# Antibody Fv variants against a Bacillales 4a-hydroxytetrahydrobiopterin dehydratase

The binder, an antibody Fv, covered a helical surface of 4a-hydroxytetrahydrobiopterin dehydratase from Bacillales, where a tyrosine lay among alanines, leucines and polar residues. All structures and outcomes here were computed, and none has been tested experimentally.

Target sequence: MEDVKVQAEKMDGWSVENEVVIRKFKFVKYLDGISFAEKIGTYAESVQHHPFISIDYTTVTVSWTTHSKNALTEKDIAAAKACNNLYRLFN

Starting binder: VH: QVQLVQSGAEVKKPGASVKVSCKGSGYDIIFHPIHWVRQAPGQRLEWIGEIHPLSSFSRYNQKFKGRVTLTVDISASTAYMELSSLRSEDTAVYYCARNNPKLKALDIWGQGTLVTVSS VL: DVVMTQSPLSLPVTPGEPASISCRSSQSLLSSDGKILLNWYLQKPGQSPQLLIYGGSNRFSGVPDRFSGSGSGTDFTLKISRVEAEDVGVYYCMQGLQYPHTFGQGTKVEIK

Backbone model:
């Protein structure tokens, strides 16, 4: 089983900074970004693991970390993968 | 109507593999984890594992470690359970069930798939 | 693994009588966020299990009010105030707090 940080570094579109994985998602329509954020929230509730989400017009920035561990865990890897899969539904 | 529909009964020889499908309809399957549970004849229900369709994150009962694989095909709204290296004691009815995250309970169950392992 | 122990394992009941089923867990089922991860399922003859009670005491949608769940910590009870013919089957408690999730042995309720 690969180390969590190695897995994080391999994830398409995500960068790793100080035990946090971050990605910006771009949209043509502002309301698609809002819809994307809402659906991320739905995922977060279903797994009880929540991101930081920032919306700047048509750019949605999402970051994941495991606060209880002050580190990345497999929950963060799964969450980032969920975001990527969700984003594909908008394209 | 919300439902989970499973593939039909299977008869397998020891050492073979089986792949059971579970198609969800009437709800957005990408936001609900799917659990797999089996019941051998006359025995209690036994949890096999779970998978979240959107992340593919899965968790397995260690009893089955190395023999069970859970997958989801989002475009087909279908979850799969594959069990390898079958033994006679794997003869059971296999169920898929939807987890409702608000209830933290399995609120919709498939009809079950009988898997018979015999020589 | 968390061991779930039900009693009785067989419960013959006259229609209209109450029934009570006990479920005991080897560990507390209270999560850190205050939720009780104990659920009750009924498996009617020839059918898949169906959810009756979640969170120890909450009736699932469409479950008649003659069913009630109670308890906390490690001791839980399912009560049927007046058993009807449609209530026959095997009742299971399930814990959803620890991996692997585990079920009790089942309590077979039948009309005598």
């Amino acid at each position: 089983m690969e180390d969590v940080k190695v897995q994080a570094e391999k994830m398409d579109g995500w960068s790793v900074e100080n035990e946090v994985v971050i990605r910006k998602f771009k949209f043509v329509k502002y309301l698609d970004g809002i819809s994307f954020a809402e659906k991320i929230g739905t995922y977060a509730e279903s797994v009880q693991h929540h991101p930081f989400i920032s919306i700047d017009y048509t750019t949605v920035t999402v970051s994941w970390t495991t606060h209880s561990k002050n580190a990345l865990t497999e929950k963060d890897i799964a969450a980032a993968k969920a975001c990527n899969n969700l984003y594909r539904l908008f394209n | 109507q919300v439902q989970l529909v499973q593939s039909g009964a299977e008869v397998k020889k020891p050492g073979a593999s089986v792949k059971v499908s579970c198609k969800g309809s009437g709800y957005d399957i990408i936001f609900h984890p799917i659990h797999w549970v089996r019941q051998a004849p006359g025995q209690r229900l036994e949890w096999i594992g779970e998978i979240h369709p959107l992340s593919s994150f899965s968790r397995y009962n260690q009893k089955f470690k190395g023999r069970v694989t859970l997958t989801v095909d989002i475009s087909a709204s279908t979850a799969y359970m594959e069990l390898s290296s079958l033994r006679s004691e794997d003869t059971a009815v296999y169920y898929c069930a939807r987890n409702n995250p608000k209830l933290k309970a399995l609120d919709i169950w498939g009809q079950g798939t009988l898997v018979t392992v015999s020589s | 693994d968390v061991v779930m122990t039900q009693s009785p394992l067989s419960l013959p009941v006259t229609p209209g009588e109450p029934a009570s089923i006990s479920c005991r867990s080897s560990q507390s089922l209270l999560s850190s966020d205050g939720k009780i991860l104990l659920n009750w399922y009924l498996q009617k003859p020839g059918q898949s299990p169906q959810l009756l009670i979640y969170g120890g005491s909450n009736r699932f949608s469409g479950v008649p009010d003659r069913f009630s769940g109670s308890g906390s910590g490690t001791d839980f009870t399912l009560k049927i105030s007046r058993v009807e013919a449609e209530d026959v089957g095997v009742y299971y408690c399930m814990q959803g707090l620890q991996y692997p999730h585990t079920f009790g042995q089942g309590t077979k309720v039948e009309i005598k």

Residues are numbered sequentially along each chain, not by an antibody scheme. At the start, CDR-H2 made most of the contacts, with heavy His52, Leu54 and Ser55 gathered around target Tyr43. Each step mutated the best design so far, called the parent.

## Step 1: heavy Pro33 to Ser and Ser56 to Glu, light Phe60 to Asp

None of the three replaced residues touched the target consistently. In the computational screen, these mutations were predicted to strengthen binding, and the variant became the parent. Heavy Glu56 grazed target Asn85, the other two made no lasting contact, and heavy Ser55 lost its hydrogen bond to target Tyr43. These contacts did not explain the gain.

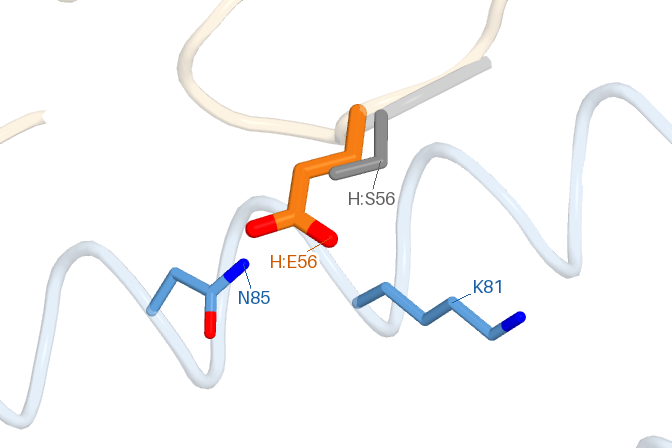
Heavy Ser56 (gray) to Glu (orange), with target Lys81 and Asn85 (blue). Only one of the repeated predictions is pictured each time, with dashes for its possible hydrogen bonds; the text goes by what most predictions agree on, which may be fewer bonds.

## Step 2: heavy Leu54 to Val and Phe57 to Asp, light Gly56 to Ala

Heavy Leu54 lay against target Tyr43, Ala82, Asn85 and Leu86, with a backbone hydrogen bond to that asparagine. Heavy Phe57 rested on target Glu74 and Ala78, while light Gly56 had no stable contact. With these mutations, predicted binding appeared greatly diminished. The variant could not be placed reliably, but the shorter valine may have underfilled leucine's hydrophobic site.

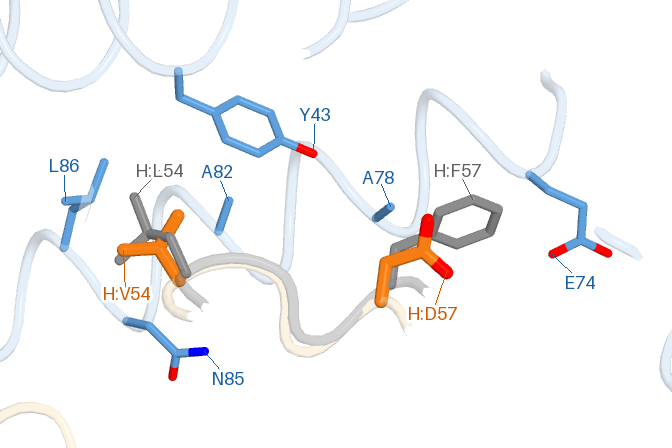
Heavy Leu54 to Val and Phe57 to Asp, with target Tyr43, Glu74, Ala78 and Leu86.

## Step 3: heavy Leu54 to Phe and Ser55 to Phe

Both original residues touched target Tyr43 and Ala82, and heavy Ser55 also met target Ala78. The double phenylalanine variant was predicted to engage the target far less strongly than the parent did. No dependable binding geometry emerged. Two rings were probably too bulky for this closely fitted loop.

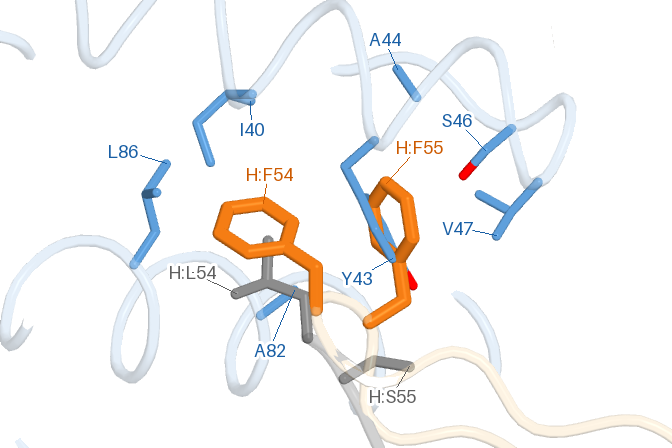
Heavy Leu54 to Phe and Ser55 to Phe, overlaid on the parent's pose, with target Tyr43, Val47, Ala82 and Leu86.

## Step 4: heavy Leu54 to Val and Phe57 to Asn

Heavy Leu54 spanned target Tyr43 and Leu86, and heavy Phe57 covered target Glu74 and Ala78. The computed outcome of shrinking both was a loss of binding. The new contacts were uncertain. Reduced hydrophobic packing was a plausible cause, although this step did not separate the mutations.

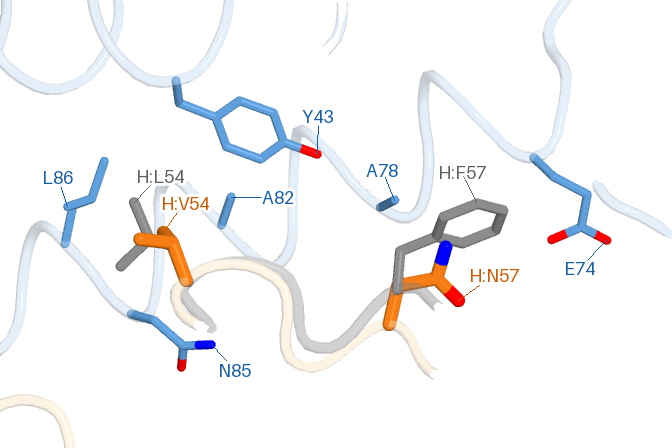
Heavy Leu54 to Val and Phe57 to Asn, with target Tyr43, Glu74, Ala78 and Leu86.

## Step 5: heavy Phe31 to Trp and Phe57 to Asn

Heavy Phe31, in CDR-H1, leaned on target Lys39, Thr42 and Leu86, and heavy Phe57 on target Glu74 and Ala78. The net prediction for the pair was much poorer binding. No trustworthy complex resulted. The larger indole may have fitted badly against the helix, but tryptophan was never tried alone.

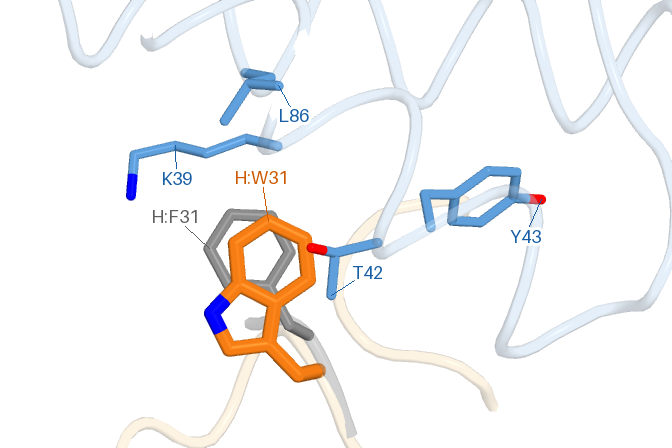
Heavy Phe31 to Trp, with target Lys39, Thr42, Tyr43 and Leu86.

## Step 6: heavy Phe57 to Asp

This single mutation removed the ring lying on target Glu74 and Ala78. Carrying it, the binder was predicted to bind much like the parent, which was kept. Heavy Asp57 still touched target Ala78, suggesting that the ring was dispensable.

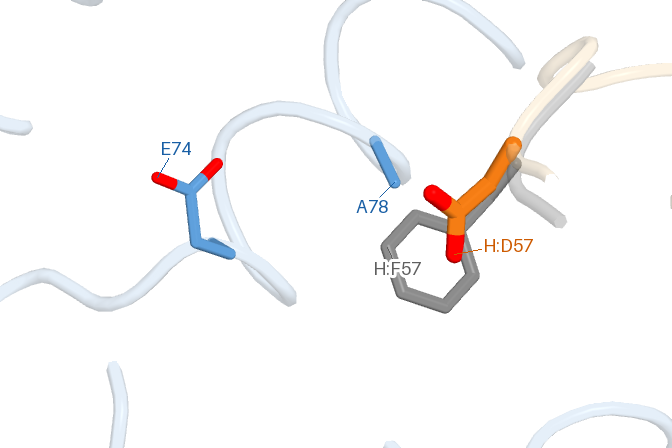
Heavy Phe57 to Asp, with target Glu74 and Ala78.

## Step 7: heavy Ser55 to Gly and Glu56 to Asp, light Asp33 to Leu

Heavy Ser55 nestled among target Tyr43, Ala78 and Ala82. Heavy Glu56 and light Asp33, in CDR-L1, only brushed target Asn85 and Gln48, respectively. In the screen, the combination was predicted to weaken binding sharply. Its contacts could not be assigned. Glycine may have removed packing and loosened the loop, though the other mutations could have contributed.

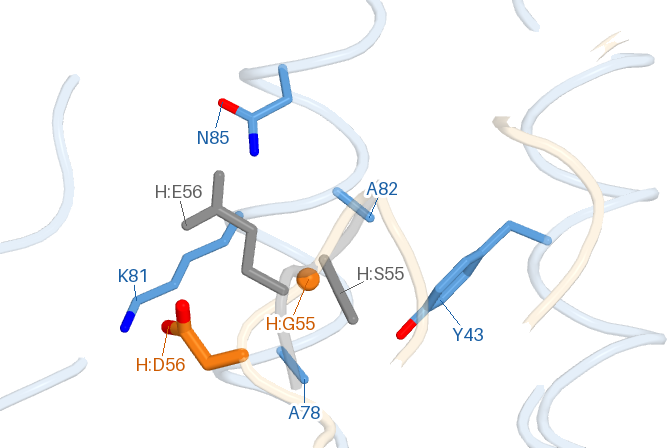
Heavy Ser55 to Gly and Glu56 to Asp, overlaid on the parent's pose, with target Tyr43, Ala78, Lys81 and Asn85.

## Step 8: heavy Phe57 to Asp, light Asp60 to Phe

Heavy Phe57 touched target Glu74 and Ala78, whereas light Asp60, in CDR-L2, had no regular partner on the target. With both mutations, modelled binding appeared essentially unaffected, and the parent was retained. Neither new residue held a contact, and heavy Ser55 lost its packing against target Ala82. Both mutated positions seemed tolerant.

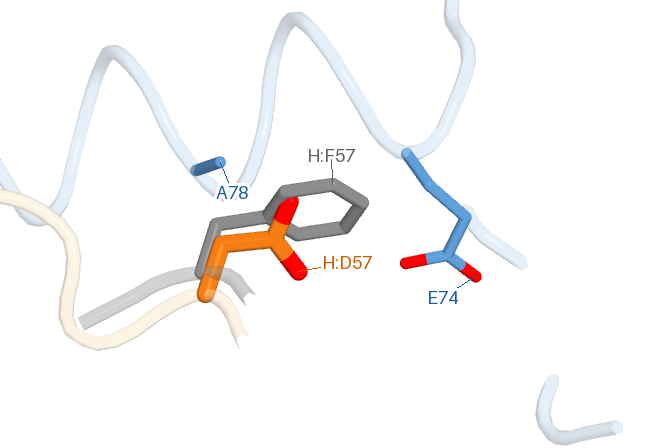
Heavy Phe57 to Asp, with target Glu74 and Ala78.

## Step 9: heavy Ser55 to Met

Methionine replaced the serine beside target Tyr43, Ala78 and Ala82. This variant was predicted to engage the target far less strongly than the parent did. It had no reliable placement. Here the loss traced to one mutation, probably because the loop approached the target too closely to admit a long side chain.

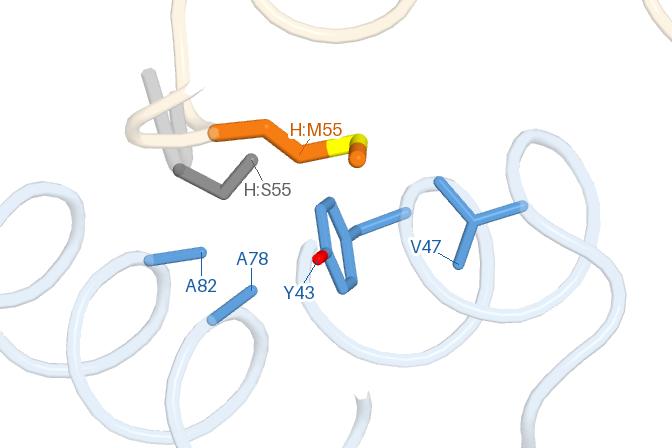
Heavy Ser55 to Met, with target Tyr43, Val47, Ala78 and Ala82.

## Step 10: heavy His52 to Val and Ser55 to Tyr

Both original residues touched target Tyr43, and heavy His52 hydrogen-bonded to target Ser46. The predicted outcome for binding was a large loss. The geometry was unresolved, but valine's side chain cannot form that bond, and tyrosine probably crowded the serine's site.

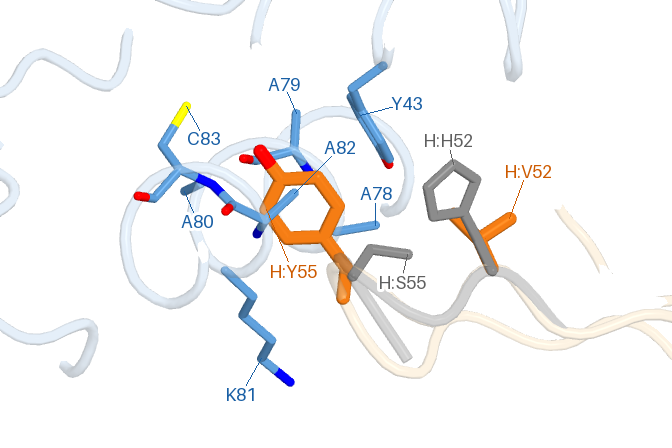
Heavy Ser55 to Tyr and His52 to Val, overlaid on the parent's pose, with target Tyr43, Ala78 and Ala82.

## Step 11: heavy Leu54 to Val and Phe57 to Asp

These mutations replaced the leucine on target Tyr43, Ala82, Asn85 and Leu86 and the ring on target Glu74 and Ala78. Overall, the prediction was much poorer binding, with no credible docked arrangement. Because heavy Asp57 alone had been neutral, the comparison implicated valine, which branches near the backbone and presumably lacked leucine's reach.

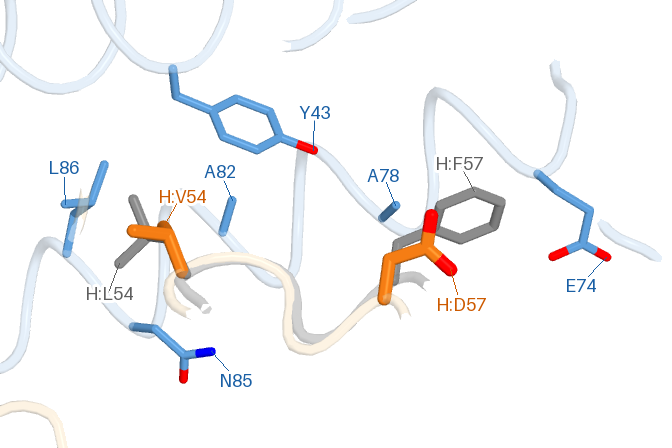
Heavy Leu54 to Val and Phe57 to Asp, with target Tyr43, Ala78, Ala82 and Leu86.

## Step 12: heavy Leu54 to Met, Ser55 to Glu and Phe57 to Glu

Together, the original residues covered target Tyr43 and a strip from target Glu74 to Leu86. Carrying these mutations, the binder was expected to bind far worse than the parent. New contacts could not be established. Glutamate at heavy position 55 may have forced both bulk and charge into a tight, largely nonpolar site.

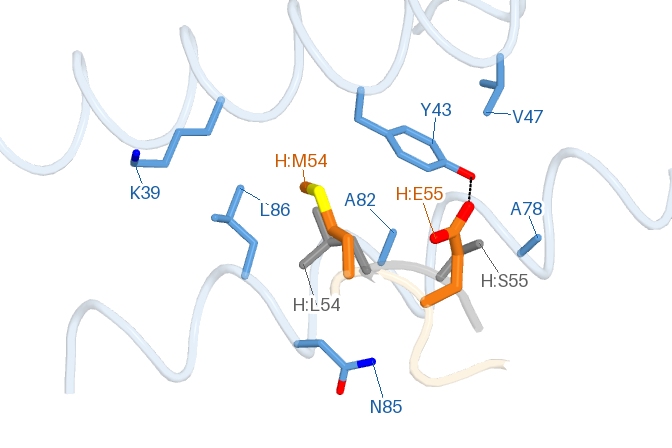
Heavy Leu54 to Met and Ser55 to Glu, with target Tyr43, Ala78, Ala82 and Leu86.

## Step 13: heavy Ser33 to Pro and Phe57 to Asp

Heavy Ser33, in CDR-H1, made no persistent contact, while heavy Phe57 met target Glu74 and Ala78. In the screen, the pair was predicted to strengthen binding, and both were carried forward. Heavy Asp57 touched target Ala78, and the restored proline gained no contact. Comparison with step 6 pointed to the proline, which may have stiffened its loop, at least alongside heavy Asp57.

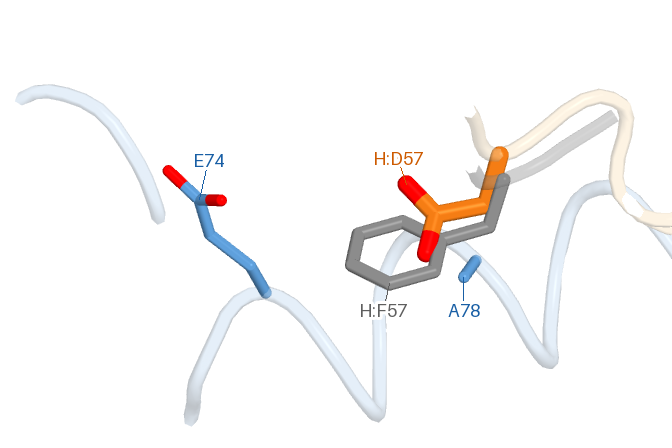
Heavy Phe57 to Asp, with target Glu74 and Ala78.

## Step 14: heavy Ile29 to Phe

Heavy Ile29, also in CDR-H1, had no sustained contact with the target. With phenylalanine there, predicted binding appeared enhanced, and this variant became the parent. The ring formed no steady contact either, so any effect was probably indirect, perhaps through better packing beneath the loop.

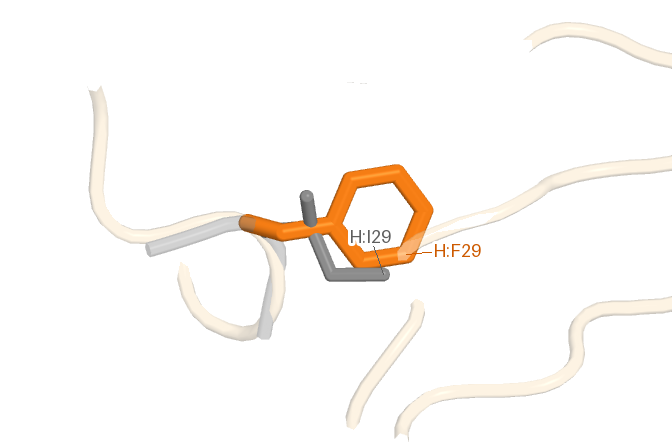
Heavy Ile29 to Phe, with no target residue near enough to draw.

## Step 15: heavy Ile30 to Leu, His52 to Met and Ser55 to Phe

Heavy Ile30 skimmed target Leu86 and Leu89. Heavy His52 and Ser55 still touched target Tyr43, with the histidine bonded to target Ser46. The triple variant was predicted to engage the target far less strongly than the parent did. Its position was uncertain, but losing the polar histidine and enlarging the serine were both plausible causes.

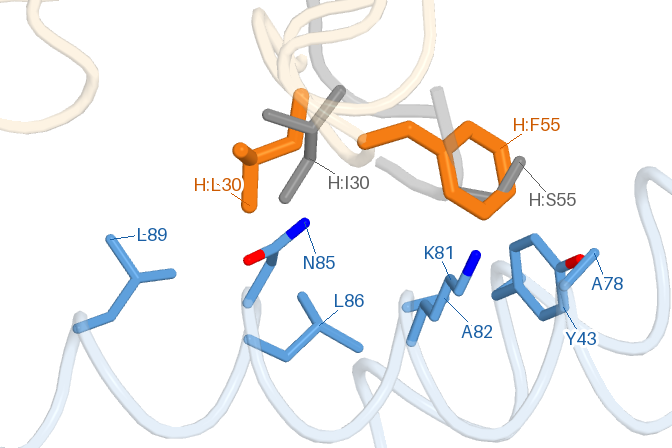
Heavy Ser55 to Phe and Ile30 to Leu, with target Tyr43, Ala82, Leu86 and Leu89.

## Step 16: heavy His52 to Gln, Leu54 to Tyr and Ser55 to Leu

This step replaced all three CDR-H2 residues surrounding target Tyr43. The computed outcome for binding was a large loss, and no convincing complex formed. Added bulk at heavy positions 54 and 55 may have held the loop off the helices, though individual effects were not separable.

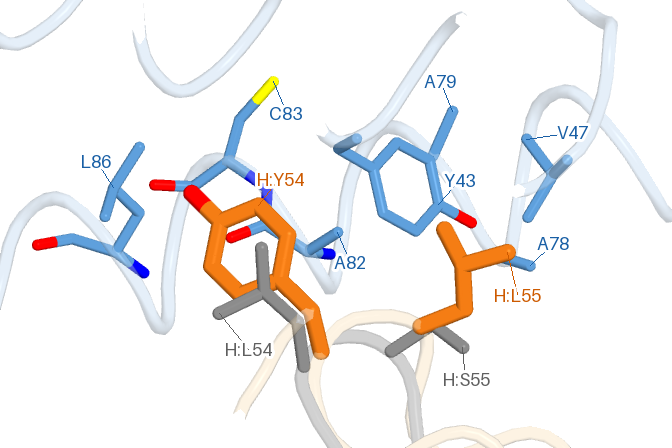
Heavy Leu54 to Tyr and Ser55 to Leu, overlaid on the parent's pose, with target Tyr43, Ala78, Ala82 and Leu86.

## The resulting design

The step 14 variant was the best overall, with predicted binding far better than at the start. It differed from the starting binder by heavy Ile29 to Phe, Ser56 to Glu and Phe57 to Asp, and light Phe60 to Asp. Its interface was modelled with moderate confidence.

Final binder: VH: QVQLVQSGAEVKKPGASVKVSCKGSGYDFIFHPIHWVRQAPGQRLEWIGEIHPLSEDSRYNQKFKGRVTLTVDISASTAYMELSSLRSEDTAVYYCARNNPKLKALDIWGQGTLVTVSS VL: DVVMTQSPLSLPVTPGEPASISCRSSQSLLSSDGKILLNWYLQKPGQSPQLLIYGGSNRDSGVPDRFSGSGSGTDFTLKISRVEAEDVGVYYCMQGLQYPHTFGQGTKVEIK

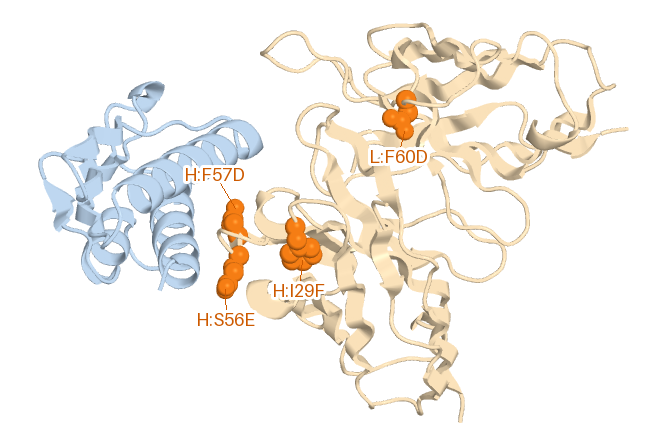
The final complex, with the target pale blue, the binder pale orange and side chains that differ from the start as orange spheres.

## What this target wants from a binder

The predictions favored a closely fitted CDR-H2 around target Tyr43. This meant leucine at heavy 54, reaching target Ala82, Asn85 and Leu86, and a small serine at heavy 55, against target Ala78 and Ala82. They also favored keeping heavy His52, hydrogen-bonded to target Ser46, and the aromatic heavy Phe31, on target Lys39, Thr42 and Tyr43, although neither was mutated alone.

Around this core, heavy Glu56 formed a salt bridge with target Lys81 in the final model, heavy Pro101 met target Ser46, and heavy Ile74 in the framework met target Leu89. Their separate contributions were not established. Heavy 57 accepted phenylalanine or aspartate, while heavy Phe29 and Pro33 appeared to help indirectly.

The predictions argued against shortening heavy Leu54 to valine or enlarging heavy Ser55. Every variant that altered either residue was predicted to bind worse, and the computed gains all came with this core left intact.